An isoleucine on a loop of the bacterial plasmid maintenance system killer protein offers a binder something greasy to grip. An aspartate, an arginine and two prolines lie close by in sequence, and a helix bearing leucines and charged residues completes the site. The binder here is a nanobody.

The target sequence: MIRSFNCKETQKIFNRLFSKKLPQDIQMKARQKLLLADAAADITDLRIPPGNRLEELKDDRKGQHSIRINAQWRICFTREYGNPYDVEITDYH

The starting nanobody: ELQLVESGGGLVQAGGSLTVSCAASGRTVRGSPYAWSRQAPGKERELVAGIFGSRRTVYADTVKGRFTISRDNAKNTLYLQMNSLKPEDTAMYYCAAVLPRVDNPGKEEGYWGQGTQVTVSG

This is the structural model for those sequences.
Amino acid sequence: MIRSFNCKETQKIFNRLFSKKLPQDIQMKARQKLLLADAAADITDLRIPPGNRLEELKDDRKGQHSIRINAQWRICFTREYGNPYDVEITDYH
Amino acid sequence: ELQLVESGGGLVQAGGSLTVSCAASGRTVRGSPYAWSRQAPGKERELVAGIFGSRRTVYADTVKGRFTISRDNAKNTLYLQMNSLKPEDTAMYYCAAVLPRVDNPGKEEGYWGQGTQVTVSG
């Protein structure tokens, strides 16, 4: 289950609240992806559906994973002890 | 090569029930993650329900409490039981699975079926 968020807007969307700072058209899909991240027992669970394009990030985000919301937006997080930490909706072109 | 074929779609009245199936062939999907997604006219494909290798399930808010995802490993088949159907559930329903690549088991590849139409009138 998700243990921490790296931004307030991501936490709002996970808790069924509207964000004025993030695009409206991504928020429903973003919450669906957050629910997947919350429910996953293993990182490989996040390979479904295939459109997630689960990947392990490099460079200044080394140690993080991401799943896609769309071509521009992703959810980034670390995983420790089977739980997501520092979960963030990120503009990641 | 894995093939996924959905079936069981059709026309149903609002409030009714329907079960759609996803038969897998070419490879066993036992223990692999599965999902149902749907695409309504004029909308993007959206996740409906997923079942993980750990057997944990996830549901979209719009279907939670009405839909149940399950699998029958002996038949290599994924199911979605849909109850209390609404016109808003009208969509093409697709199943998806992720399996290790045969040529590189350290990598996984996603597969989609062709879809089955569910139409809820009423």

Every structure and binding effect below is a computed estimate, untested by experiment. Numbering runs sequentially along each chain and follows no antibody scheme.

In the starting model, all three binding loops meet the target's I48: P33 and A35 from CDR1, F52 from CDR2 and V98 from CDR3. Each candidate is made from, and compared with, the best design so far, called the parent.

## F52L and E108Y

Should the candidate with F52L and E108Y count as a downgrade from the parent? No, it is a predicted upgrade, and becomes the new parent.

The smaller leucine keeps the phenylalanine's contacts with target L36, A39 and D45 but gives up A40 and I48. In CDR3, a salt bridge to target R47 gives way to tyrosine packing against T44 and R47. The backbone of binder G53 also gains a hydrogen bond to target D45, while binder V58 leaves target L35. Either edit could account for the gain.

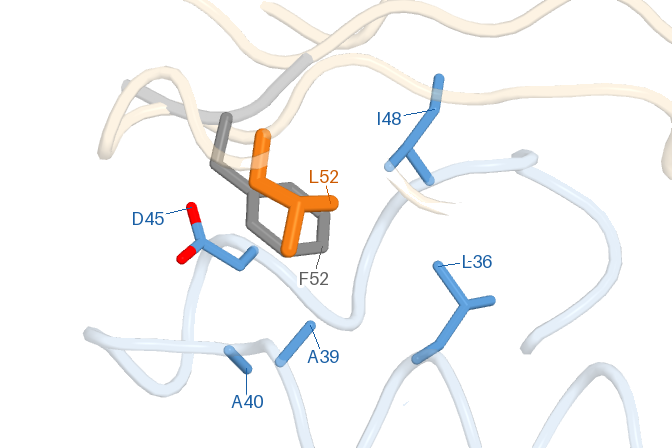
F52L beside target L36, A39, A40, D45 and I48, with the old side chain gray, the new one orange and target residues blue. Throughout, dashed lines are the polar contacts of just the one model drawn; the text goes by what most predictions agree on, which may be fewer bonds.

## R56I and Y108H

Do R56I and Y108H improve binding? No, predicted binding is neither better nor worse, so the parent stays.

In CDR2, isoleucine loses the arginine's hydrogen bond to the backbone of target A39 and rests against A41. Histidine loses target T44 but hydrogen-bonds to R47, and binder S54 picks up hydrogen bonds to target D45. The gains and losses may cancel.

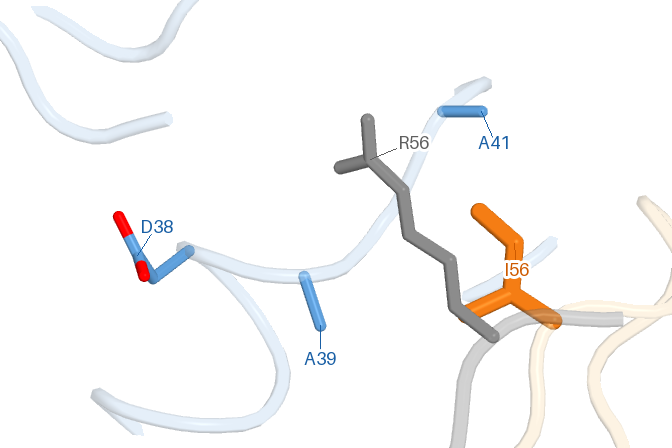
R56I with target D38, A39 and A41.

## P33Y and A35I

Do P33Y and A35I make the association less stable? Yes, it is predicted to be far less stable.

Both CDR1 residues sit against target I48 in the parent, and with both enlarged the nanobody cannot be placed reliably. Crowding around that isoleucine is a plausible cause.

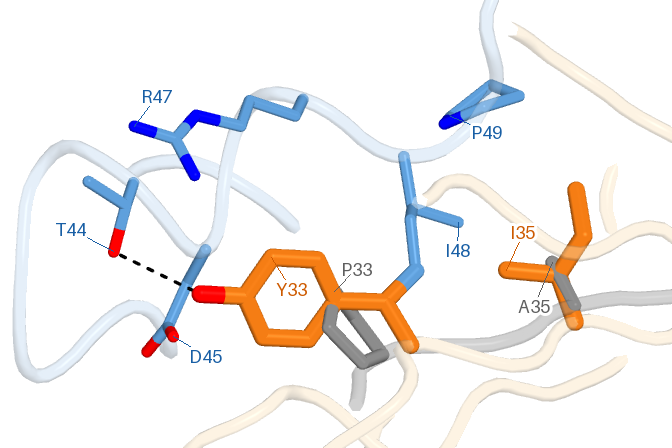
P33Y and A35I with target T44, D45, R47, I48 and P49.

## A96D and Y111F

Is binding diminished with A96D and Y111F? Yes, modeled binding is diminished.

In the parent's CDR3, A96 lies against target P50, which Y111 only grazes. The candidate's binding arrangement is uncertain. A charge beside a nonpolar proline ring could be costly, though the lost tyrosine hydroxyl may also matter.

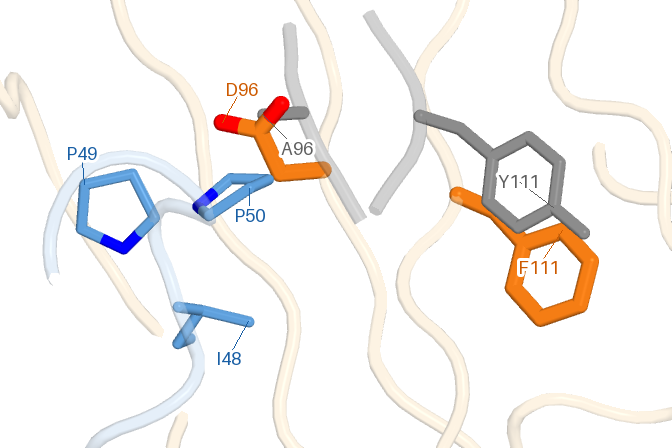
A96D and Y111F with target I48, P49 and P50.

## G53P and A97Y

Is pairing G53P with A97Y a step down from the parent? Yes, a large predicted step down.

The backbone of binder G53 hydrogen-bonds to target D45, and proline both stiffens the backbone and removes its amide hydrogen. Tyrosine adds bulk in CDR3, where A97 just brushes target I48 and P50. No dependable complex emerges, and either edit could be responsible.

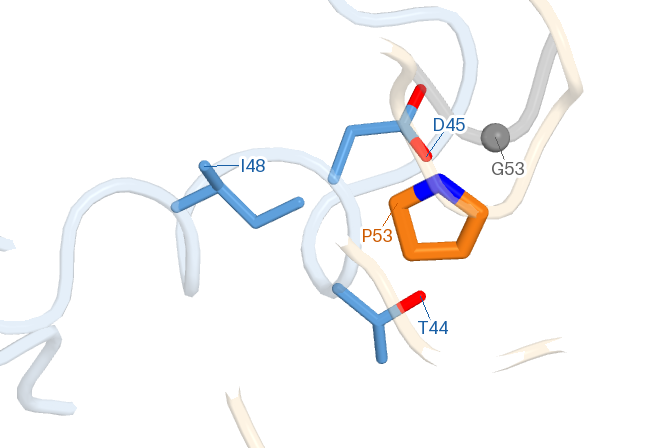
G53P with target T44, D45 and I48.

## A97W and Y111M

Do A97W and Y111M represent an improvement? No, the prediction is a severe regression.

Both original residues make only glancing contact with the target, and the candidate finds no convincing placement, so contacts explain little. Tryptophan may be too large for the base of CDR3, as tyrosine may be.

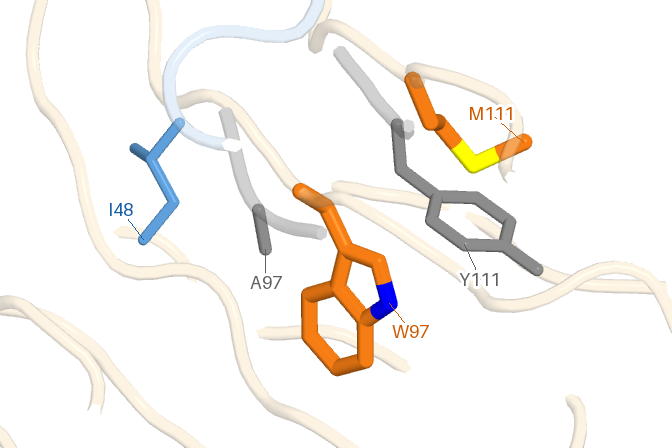
A97W and Y111M with target I48.

## S54G and Y108L

Do S54G and Y108L destabilize the complex? Yes, it is expected to be less stable.

Glycine loses the serine's faint contacts with target A39, A41 and D45. Leucine still lies against target T44 and R47, and binder V58 regains target L35, so there is no obvious culprit. A looser CDR2 or the missing polar group at binder position 108 might contribute.

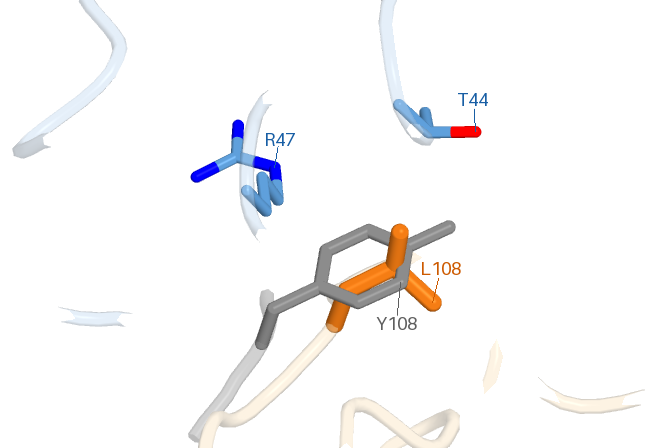
Y108L with target T44 and R47.

## R56S and Y108R

Does binding weaken with R56S and Y108R? Yes, it is predicted to weaken.

Serine loses the hydrogen bond to target A39 and hardly reaches the surface. The new arginine still meets target R47, but brings two positive charges together. Repulsion is a likely contributor, though its effect is not isolated.

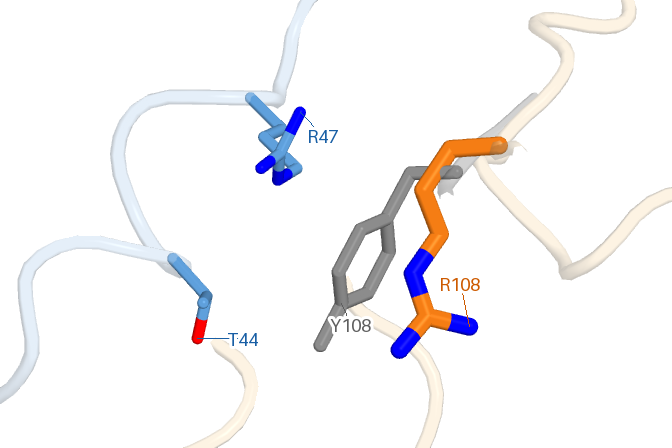
Y108R with target T44 and R47.

## L52N and V58Y

Should the L52N and V58Y candidate be considered a downgrade? Yes, it is predicted to be a major one.

In the parent, both CDR2 residues press against target L36. Asparagine brings a polar amide to this greasy spot, and tyrosine needs more room than valine. Either might explain why the model cannot settle on a bound arrangement.

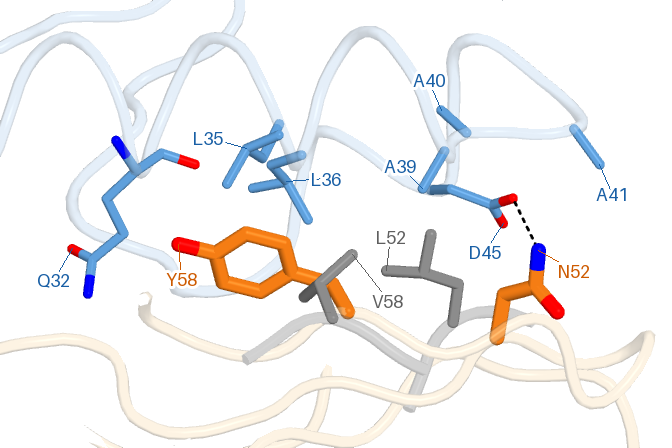
L52N and V58Y with target Q32, L35, L36, A39, A40, A41 and D45.

## A97V and Y108L

Do A97V and Y108L make a better binder? No, computed binding regresses.

Valine only skims target I48, and leucine retains the contacts with target T44 and R47. Both candidates carrying Y108L fall behind, which suggests that hydrophobic packing alone is not enough there, although each has a second edit.

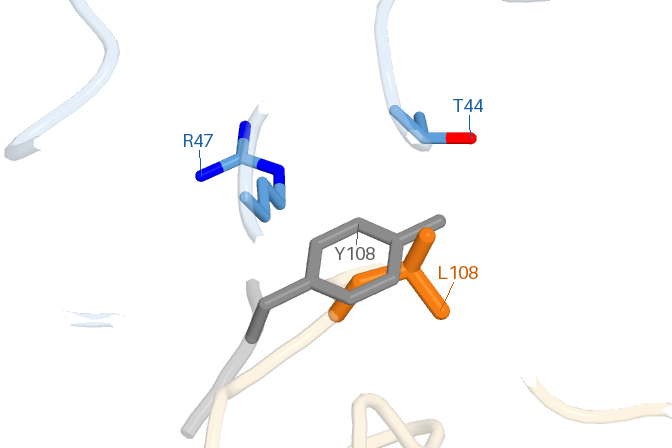
Y108L beside target T44 and R47.

## G53T

Does G53T make the association less stable? No, it is predicted to become more stable, and this candidate is the new parent.

Threonine keeps the backbone hydrogen bond to target D45, adds another through its side chain, and nestles against D42 and D45. A hydroxyl is a natural partner for a carboxylate, and the new contacts apparently outweigh looser packing between binder V58 and target L36. Here the gain belongs to a single edit.

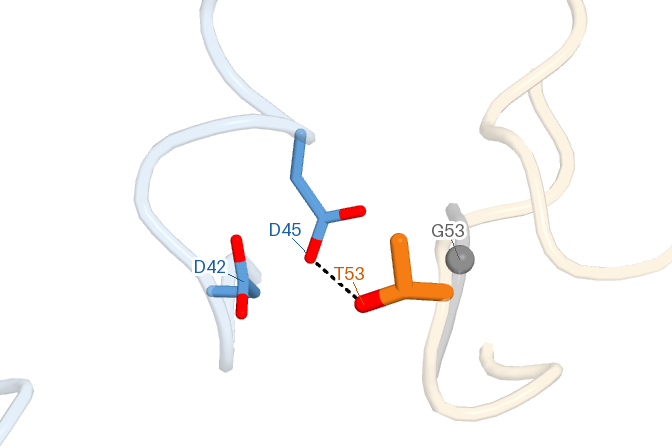
G53T with target D42 and D45.

## L52I and V58T

Is binding diminished by L52I and V58T? Yes, predicted binding falls sharply.

The parent's L52 fits against target L36, A39 and D45, while its V58 lightly touches L36 and A39. Isoleucine moves the branch closer to the backbone, and threonine swaps a methyl for a hydroxyl. The candidate has no trustworthy placement, but this patch seems sensitive to shape, polarity or both.

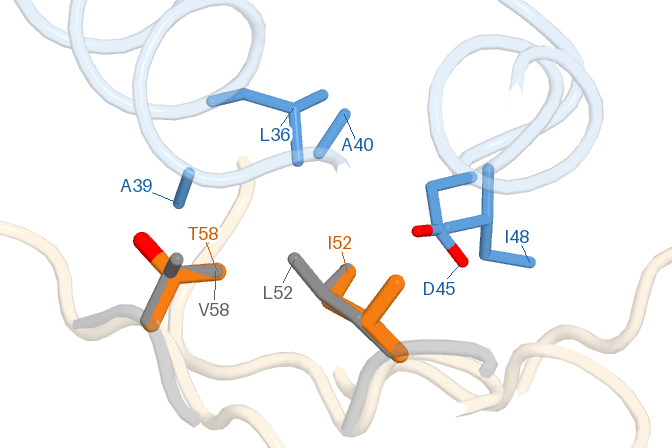
L52I and V58T laid onto the parent's pose, with target L36, A39, A40, D45 and I48.

## G110Y

Is G110Y a downgrade from the parent? Yes, a predicted downgrade.

This CDR3 glycine scarcely reaches target P50, whereas tyrosine lies against R47 and P50 and hydrogen-bonds to R47. The added contacts do not explain the result. Perhaps the loop benefits from glycine's backbone freedom.

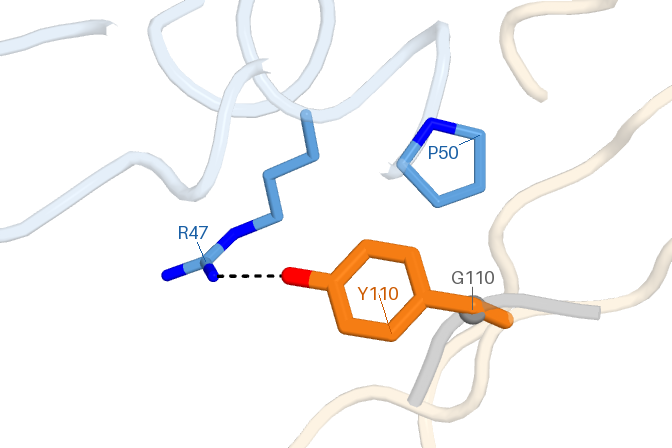
G110Y with target R47 and P50.

## A35E and R56L

Do A35E and R56L improve on the parent? No, they bring a large regression in modeled binding.

Glutamate puts a charge where alanine meets target I48, and leucine cannot replace the arginine's hydrogen bond to target A39. The bound geometry is uncertain. Since isoleucine at binder position 56 is tolerated in an earlier pair, A35E is the likelier cause.

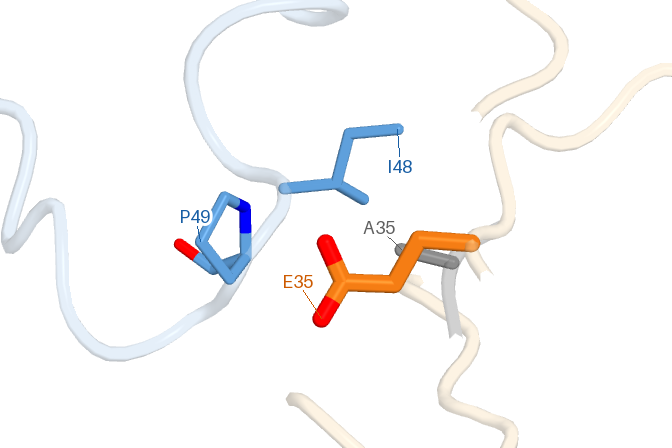
A35E with target I48 and P49.

## P33M and L52N

Do P33M and L52N loosen the association? Yes, it is expected to be much less stable.

The parent's P33 rests on target D45 and I48, and its L52 on L36, A39 and D45. No reliable complex remains after the edits. Losing proline's compact ring or leucine's nonpolar surface could each be responsible, and both candidates with L52N fare very poorly.

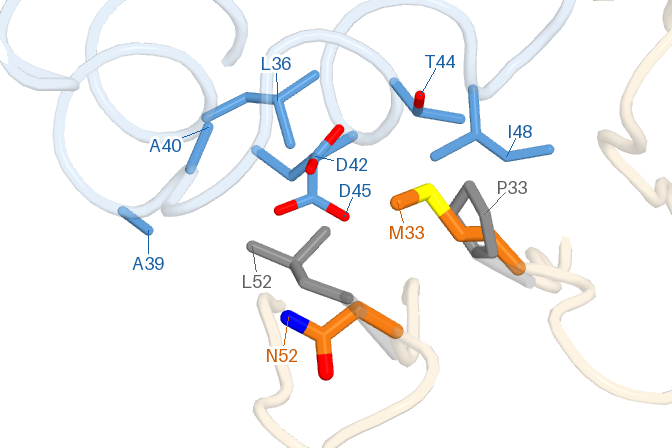
P33M and L52N laid onto the parent's pose, with target residues including L36, A39, D45 and I48.

## Y34M and R56A

Is binding diminished with Y34M and R56A? No, it is predicted to be enhanced, and both edits pass into the parent.

Methionine, like the CDR1 tyrosine it replaces, only grazes target I48. Alanine gives up the arginine's hydrogen bond and packing with target A39, while the binder's framework residue T62 gains contact with target M28. The edited residues' own contacts do not explain the gain, which may reflect a small shift in how the nanobody sits.

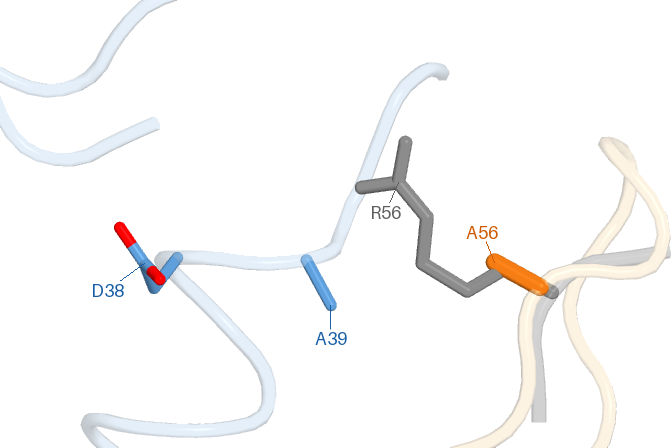
R56A with target D38 and A39.

## S32N and Y108Q

Should S32N with Y108Q count as a downgrade? No, it is predicted to be essentially a lateral move, and the parent stays.

Binder position 32 has no lasting target contact before or after. Glutamine lies against target T44 and R47 as tyrosine does, suggesting that an aromatic ring is optional there.

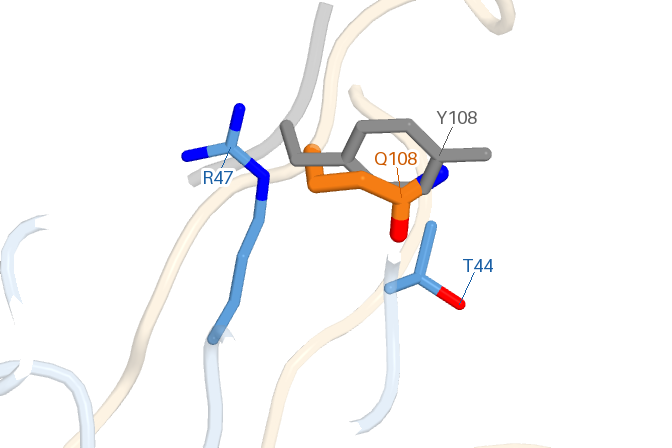
Y108Q with target T44 and R47.

## What the predictions favor

The best design carries Y34M, F52L, G53T, R56A and E108Y. It is predicted to bind far better than the start, with a confidently modeled interface.

Its sequence: ELQLVESGGGLVQAGGSLTVSCAASGRTVRGSPMAWSRQAPGKERELVAGILTSRATVYADTVKGRFTISRDNAKNTLYLQMNSLKPEDTAMYYCAAVLPRVDNPGKYEGYWGQGTQVTVSG

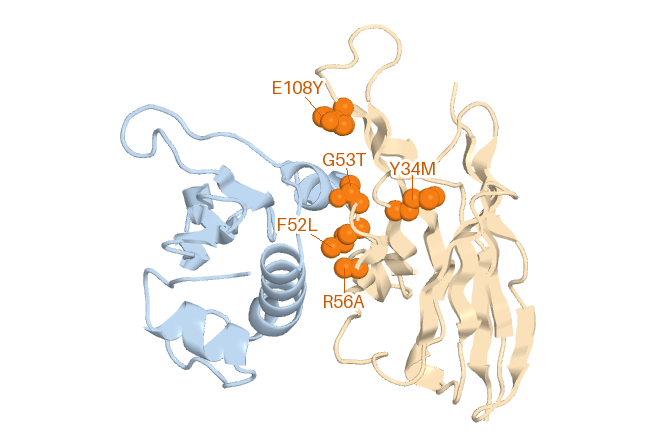
The whole final complex, with the target pale blue, the binder pale orange and side chains that differ from the start as orange spheres.

Around target I48, the predictions favor compact nonpolar residues: the binder's P33, A35 and V98. In CDR2, they favor leucine at 52 and valine at 58 against target L36, and threonine at 53 to hydrogen-bond with target D45, the only gain traced to one edit. Facing target T44 and R47, binder position 108 appears to suit an uncharged side chain with a polar group, such as tyrosine, histidine or glutamine. Binder position 56 does not need its arginine.

The framework supplies further contacts that no edit probes. Binder E44 forms a salt bridge with target K29, binder D61 pairs with target R16 and R31, and binder W112 covers target P49 and P50.

The warnings come mostly from paired edits, so individual blame is tentative. On the binder, the predictions disfavor added bulk at 33, 35, 97 and 110, negative charge at 35 and 96, proline at 53, and arginine or leucine at 108. At 52 and 58, they favor preserving both the shape and the nonpolar character of leucine and valine.